# Fitting a nanobody to an EthD family reductase

How does a binder hold a surface that mixes greasy side chains, acidic groups and exposed backbone? Each calls for different chemistry, and neighbouring loops must supply it without crowding one another. That is the problem posed by this site on an EthD family reductase from Catalinimonas. The binding verdicts here rest on computed interfaces in predicted structures, with nothing measured.

Target sequence, possibly a single domain: MSKVVFIIFRKAGFSHEDCIAELRSDRHISIVSKVKGLNKEILNDVKPNANPNAPDAIGELWFDHDEAMTLAMSSPEMVAANEDASTFLDMEKTYAVMVDEYDNMG

Starting nanobody: QVQLVQSGGGLVQAGGSLRLSCAASVRNIILIVMGWYRQAPGKQRELVADIFGDGSTKYADSGKGRFTISRDNAKNTVYLQMNRLKPEDTAVYYCHALNMLRLGKRAWGQGTQVTVSS

Here is the predicted structure of the unmutated complex.
Amino acid sequence: MSKVVFIIFRKAGFSHEDCIAELRSDRHISIVSKVKGLNKEILNDVKPNANPNAPDAIGELWFDHDEAMTLAMSSPEMVAANEDASTFLDMEKTYAVMVDEYDNMG
Amino acid sequence: QVQLVQSGGGLVQAGGSLRLSCAASVRNIILIVMGWYRQAPGKQRELVADIFGDGSTKYADSGKGRFTISRDNAKNTVYLQMNRLKPEDTAVYYCHALNMLRLGKRAWGQGTQVTVSS
């Protein structure tokens, strides 16, 4: 399985809670769910903390393998998801990384 | 940001053809959506065509059936083939790119003039 991780920051004028509500909304989820090859979507709501650089959320989109992930990330459906996200996210601070996962205890 | 360098364009008679090119000057970025917008005098910049990394394309109605967008990934270059050109296709054509891992700004090329005489 492969995943892309989004480091998510809220748009100016949105509270943390409003940003999470938008990410969890039926509207946003229905747009993201159209991304082909998507196995699951995990939203990590970042807990209150003293770190001024902390994001509001960490999003995860999971795919069967790297090729599926690459095609999905450059698809029209992903562009539509980013366009919706632009209404409630800071698009200058928010970014994505593709990662390899190691389970050091498994 | 992605740097975009355009070539092609110029003056052509109605019914003629032109091919526009847009090279991305950064390394091979497989997560780039590229395409073309155009702007006629006094009008807003409008979509012409997009090509997505999955190979799918999107065309505005004004050029549908006459314009073809294609991508050479080895050269990081996108092409717009424009056939059966009409005077109303006269505009400045702008290449654009969106880096899907950087959810920030769209990058734009410098623009190239296309003029179609009747």

Numbering runs sequentially along each chain, without an antibody scheme. Every swap is in the nanobody, and each candidate is compared with the reference, the best design so far.

## The strand and the helical face

In CDR3, Leu101 packs against target Ala96 and pairs with its backbone, while Leu103 touches target Phe6, Asn82, Met91 and Thr94. What happens with L101N and L103I? The pair is predicted to be very harmful. Asn101 loses the backbone bond and Ile103 loses target Thr94, so weakened strand pairing is a plausible cause.

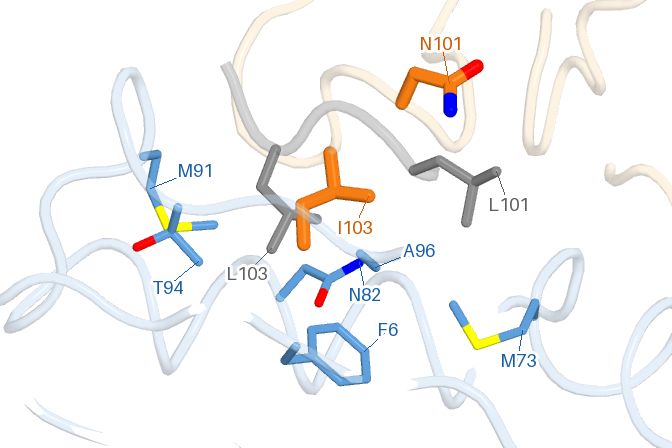
L101N and L103I near target Phe6, Met91 and Ala96, with old side chains gray, new ones orange and target residues blue. Only one of the repeated predictions is pictured each time, with dashes for its possible hydrogen bonds; the discussion ignores those that don't recur across predictions.

Ile30 grazes target Thr70 and Ser74, Val33 rests on that serine, and Asp54 touches target Ser75 near the like-charged Glu77. How do I30N, V33Y and D54L fare? Very harmful, the prediction says. Asn30 has no steady partner, Tyr33 reaches target Ser75, Pro76 and Val79, and Leu54 meets target Glu67 and Leu71. The larger ring may disturb how the loops sit.

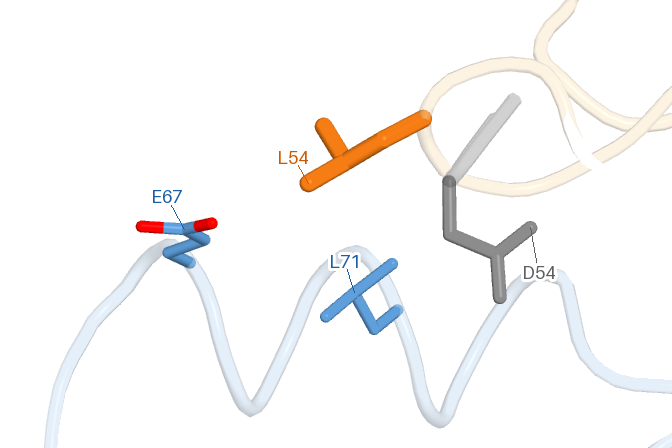
D54L near target Glu67 and Leu71, with the old binder laid onto the new pose.

Phe52 covers target Ser75, Pro76 and Val79, and Leu103 has its contacts around target Met91. What do F52Y and L103P do? They are predicted to be helpful, and both enter the reference. Tyr52 touches target Ser74 through Pro76, Pro103 keeps only target Met91 and Thr94, and Asp54 is no longer close to target Glu77. Proline may stiffen CDR3, though neither swap can be credited alone.

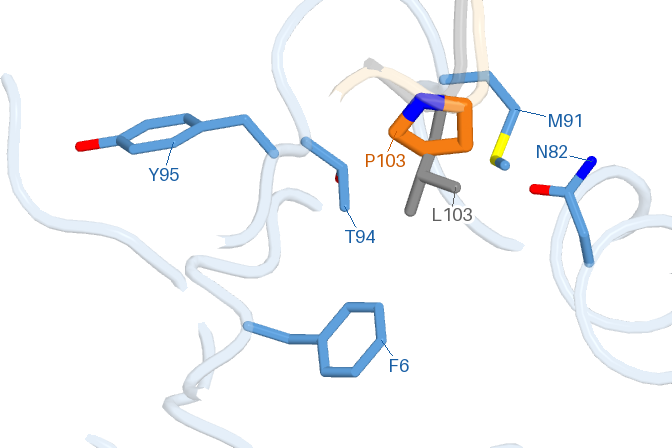
L103P beside target Phe6, Asn82, Met91 and Thr94.

## CDR3 and its neighbours

Ile32 skims target Ser74, Leu98 skims target Val79, and Gly104 forms a backbone hydrogen bond with target Met91. What follows from I32V, L98S and G104L? The candidate is predicted to be strongly harmful. Val32 changes little, Ser98 loses contact, and Leu104 trades the bond for packing. Glycine permits backbone shapes that leucine resists, which may matter here.

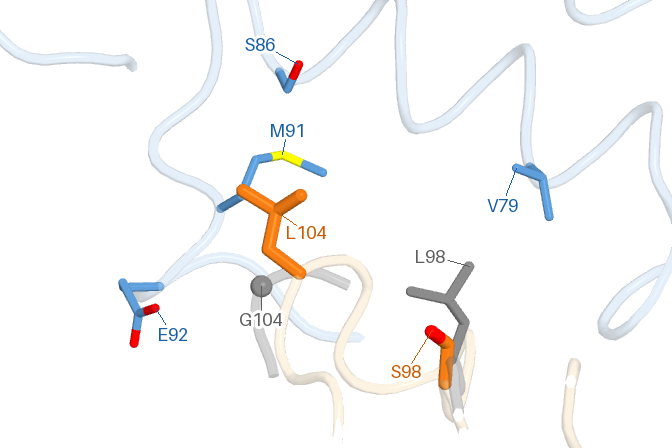
G104L and L98S near target Val79, Met91 and Glu92.

Met100 lies against target Met73, Met78 and Asn82, next to Leu101 on target Ala96. What if M100R and L101D put charges there? Large harm is predicted. Arg100 touches target Met73 and Met98, while Asp101 keeps the backbone bond but loses the packing. Shielding charges from water on a greasy patch is probably costly.

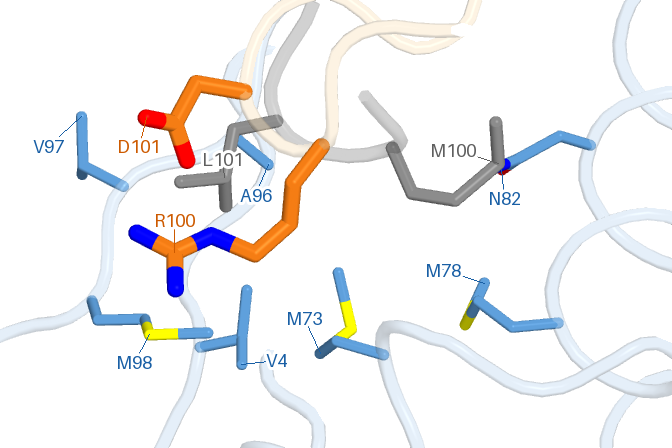
M100R and L101D among target Met73, Met78, Ala96 and Met98.

Leu31 touches target Thr70, while Gly53 and Leu101 bond to the backbones of target Ser74 and Ala96. What does added bulk from L31W, G53T and L101F bring? It is predicted to be very harmful. Both backbone bonds survive, Thr53 adds another hydrogen bond, Trp31 reaches target Met98, and Phe101 spreads over target Met73, Val97 and Met98. CDR3 loses touch with target Thr94 and Tyr95, but the contacts hardly explain so large a drop.

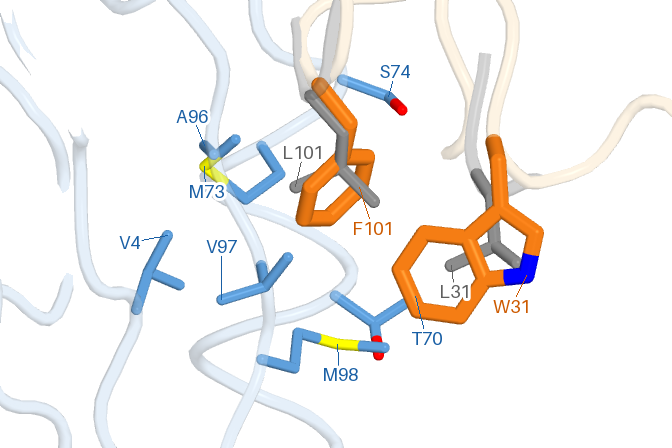
L101F and L31W near target Thr70, Met73, Ala96 and Met98.

Ile29 has no steady partner, and Leu98 only brushes target Val79. What comes of I29F and L98R? This pair is predicted to be helpful and joins the reference. Phe29 stays clear of the target, while Arg98 forms a salt bridge with target Glu83. Charge pairing may contribute, although the bridge does not appear consistently in later models.

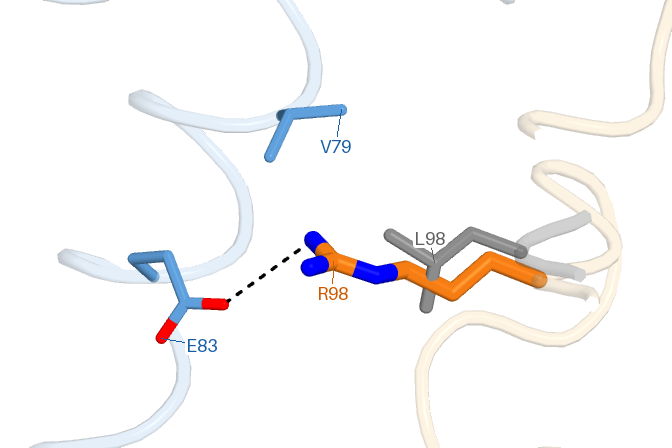
L98R beside target Val79 and Glu83.

## CDR1 and the surface around target Ser74

Ile30 now touches target Thr70 and Leu71 and makes a backbone hydrogen bond to target Ser74. Ile32 has no steady contact, and Ser56 grazes target Pro76. How do I30L, I32Y and S56E compare? The prediction finds them helpful, and all are carried forward. Leu30 keeps the Thr70 contact and the bond, Tyr32 brushes target Ser74, Glu56 packs against target Pro76, and Asp54 gains target Leu71. Several small improvements in fit may add up.

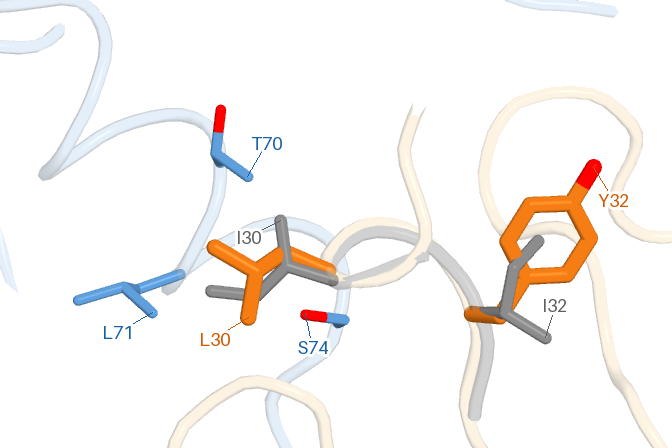
I30L and I32Y near target Thr70, Leu71 and Ser74.

Leu31 sits on target Thr70 and Met98, with Tyr32 near target Ser74 and Glu56 on target Pro76. What about L31Y, Y32P and E56H? They are predicted to be harmful. Pro32 packs on that serine and His56 keeps the proline contact, but Tyr31 has no steady partner and Leu30 loses both its packing and its bond. CDR1 appears to be partly unseated.

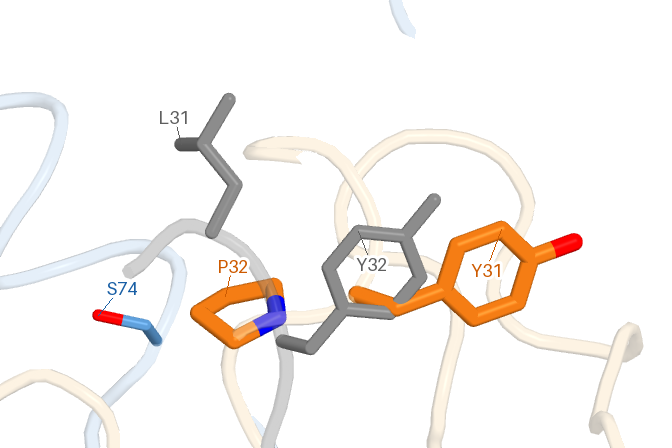
L31Y and Y32P near target Ser74, with the old binder laid onto the new pose.

Starting again from Leu31 on target Thr70 and Met98, and Gly53 bonded to target Ser74, what do L31I and G53R offer? The result is predicted to be very harmful. Ile31 touches target Met73 and Met98. Arg53 forms a salt bridge with target Glu67 but gives up the backbone bond, which the bridge may be unable to replace.

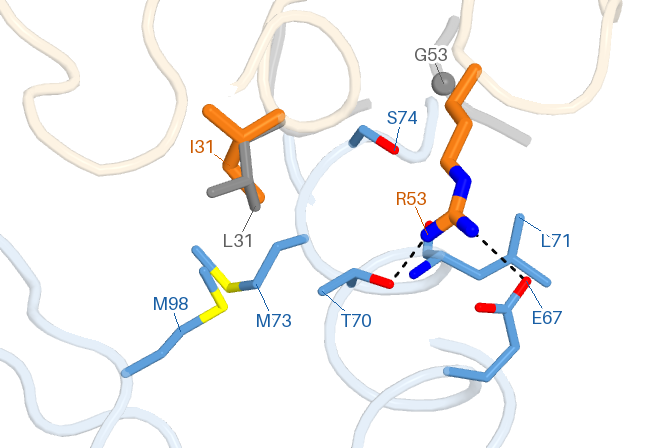
L31I and G53R among target Glu67, Thr70, Ser74 and Met98.

Leu31 has the same partners, and Lys105 forms a salt bridge with target Glu92. Where do L31V and K105H lead? They are predicted to be harmless, with no gain, so the reference stands. Val31 retains target Met98, and His105 bonds to the backbone of target Glu92. Each seems to preserve enough of the old role.

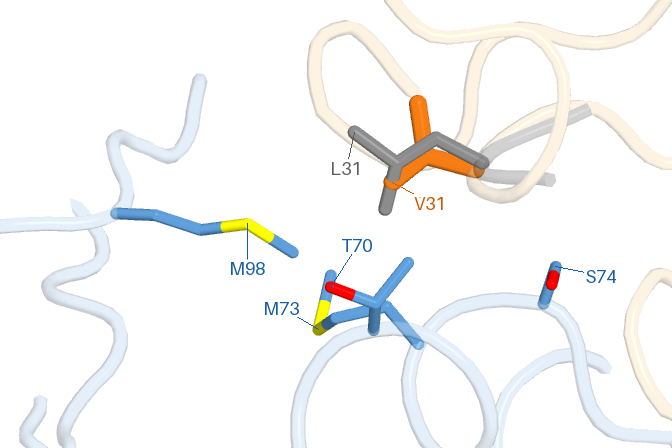
L31V near target Thr70 and Met98.

Arg98 here packs against target Val79, and Leu101 against target Ala96 and Met98. Do R98Y and L101M change the picture? The prediction is neutral, and neither is kept. Tyr98 holds the valine contact, while Met101 keeps the backbone bond and adds target Val4, Met73 and Val97. Lost packing by Leu30 and Asp54 may offset these additions.

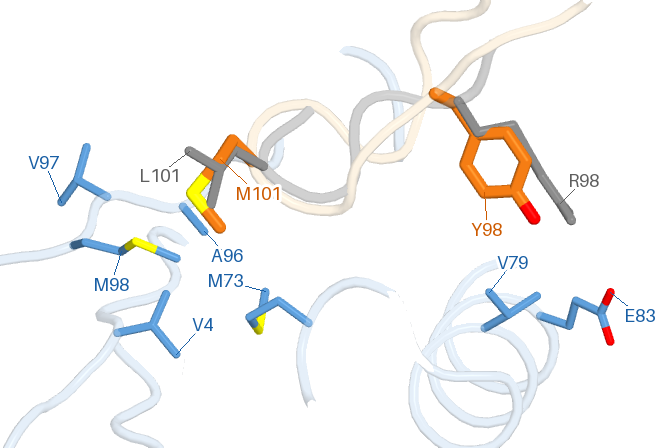
L101M and R98Y near target Val4, Val79, Ala96 and Met98.

Tyr32 brushes target Ser74, and Gly53 bonds to its backbone. What happens with Y32R and G53R? They are predicted to be severely harmful. The complex cannot be modelled with confidence, so no new contacts can be trusted. Crowding by two long, charged side chains is one possible reason.

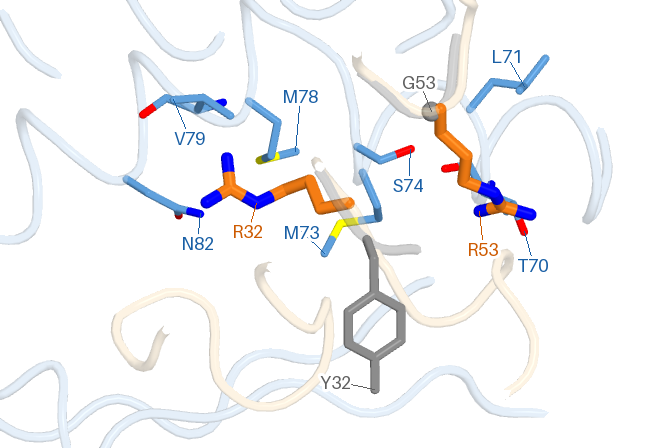
G53R and Y32R near target Thr70, Met73 and Ser74, with the variant laid onto the earlier design's pose.

## CDR2 and the surface around target Pro76

Tyr52 spans target Ser75, Pro76 and Val79, while Arg102 grazes target Glu92 and Tyr95. How do Y52Q and R102K perform? A very harmful effect is predicted. Gln52 keeps only the proline, Lys102 still grazes the tyrosine, and Val33 and Asp54 lose their packing. The ring probably supplied a flat surface that glutamine cannot.

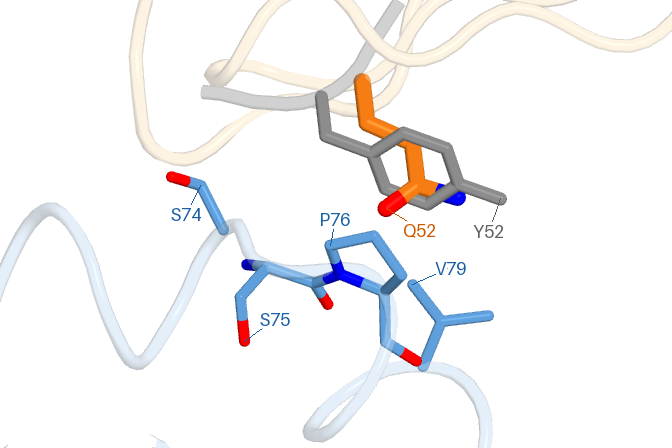
Y52Q beside target Ser75, Pro76 and Val79.

Val33 rests on target Ser74, and Asp54 on target Leu71 and Ser75, again near target Glu77. What is the effect of V33H and D54Q? Together they are predicted to be highly harmful. Gln54 removes the like charge and bonds to the backbone of target Leu71, but His33 leaves target Ser74 and Leu30 loses its bond there. As with tyrosine, a ring at 33 may fit poorly, though Asp54 changes in both candidates.

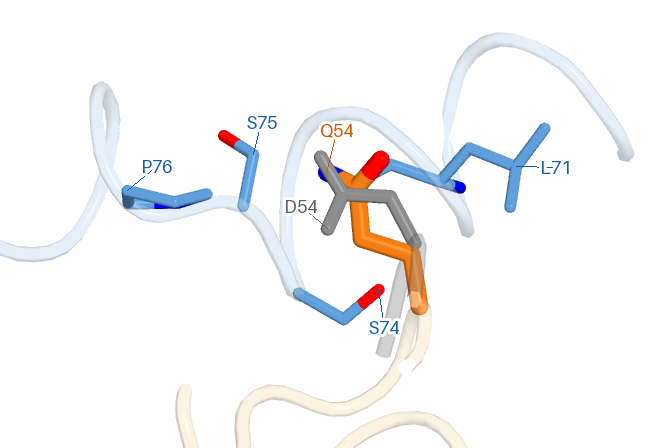
D54Q near target Leu71, Ser74 and Ser75.

With Tyr52 across target Ser75, Pro76 and Val79, and Lys105 paired with target Glu92, what do Y52W and K105D yield? This candidate is predicted to be very harmful. Trp52 keeps those contacts and adds target Ser74, which Val33 loses, while Asp105 has no steady partner. Crowding by the larger ring or repulsion from the glutamate could be responsible.

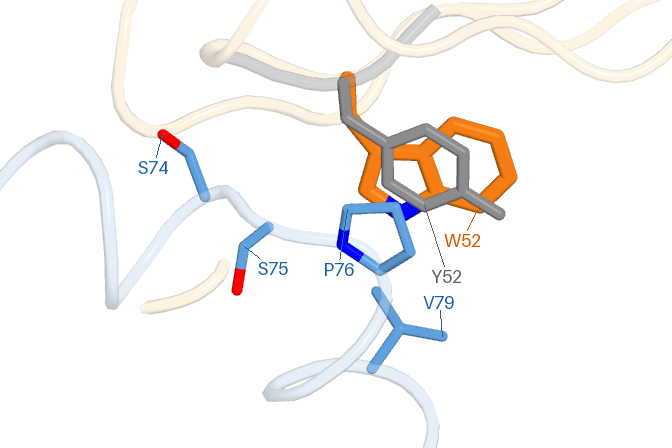
Y52W over target Ser74, Ser75, Pro76 and Val79.

## What this surface asks of a binder

The best design carries I29F, I30L, I32Y, F52Y, S56E, L98R and L103P. It is predicted to bind far better than the start, with a confidently modelled interface.

Its sequence: QVQLVQSGGGLVQAGGSLRLSCAASVRNFLLYVMGWYRQAPGKQRELVADIYGDGETKYADSGKGRFTISRDNAKNTVYLQMNRLKPEDTAVYYCHARNMLRPGKRAWGQGTQVTVSS

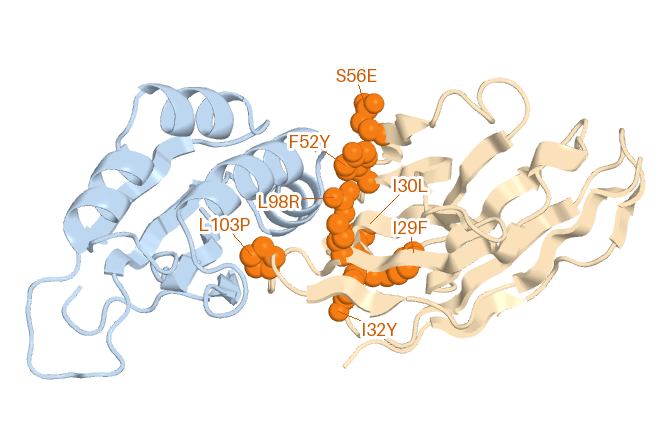
The whole final complex, with the target pale blue, the binder pale orange and side chains that differ from the start as orange spheres.

Because swaps come in groups, lessons about single positions remain inferences. The predictions favor keeping the backbone bonds from binder Gly53, Leu101 and Gly104 to target Ser74, Ala96 and Met91, along with the bond from Leu30 to target Ser74.

Around these, they favor nonpolar side chains of moderate size: leucine at 30, leucine or valine at 31, valine at 33, methionine at 100, leucine or methionine at 101, and proline at 103. Binder position 52 suits tyrosine over target Pro76. Arginine or tyrosine serves at 98 beside target Val79, and lysine or histidine at 105 beside target Glu92.

The predictions argue against replacing either glycine, putting charges at 100 and 101, adding rings at 31 or 33, or facing target Glu92 with an acid. Extra contacts alone do not reliably improve predicted binding.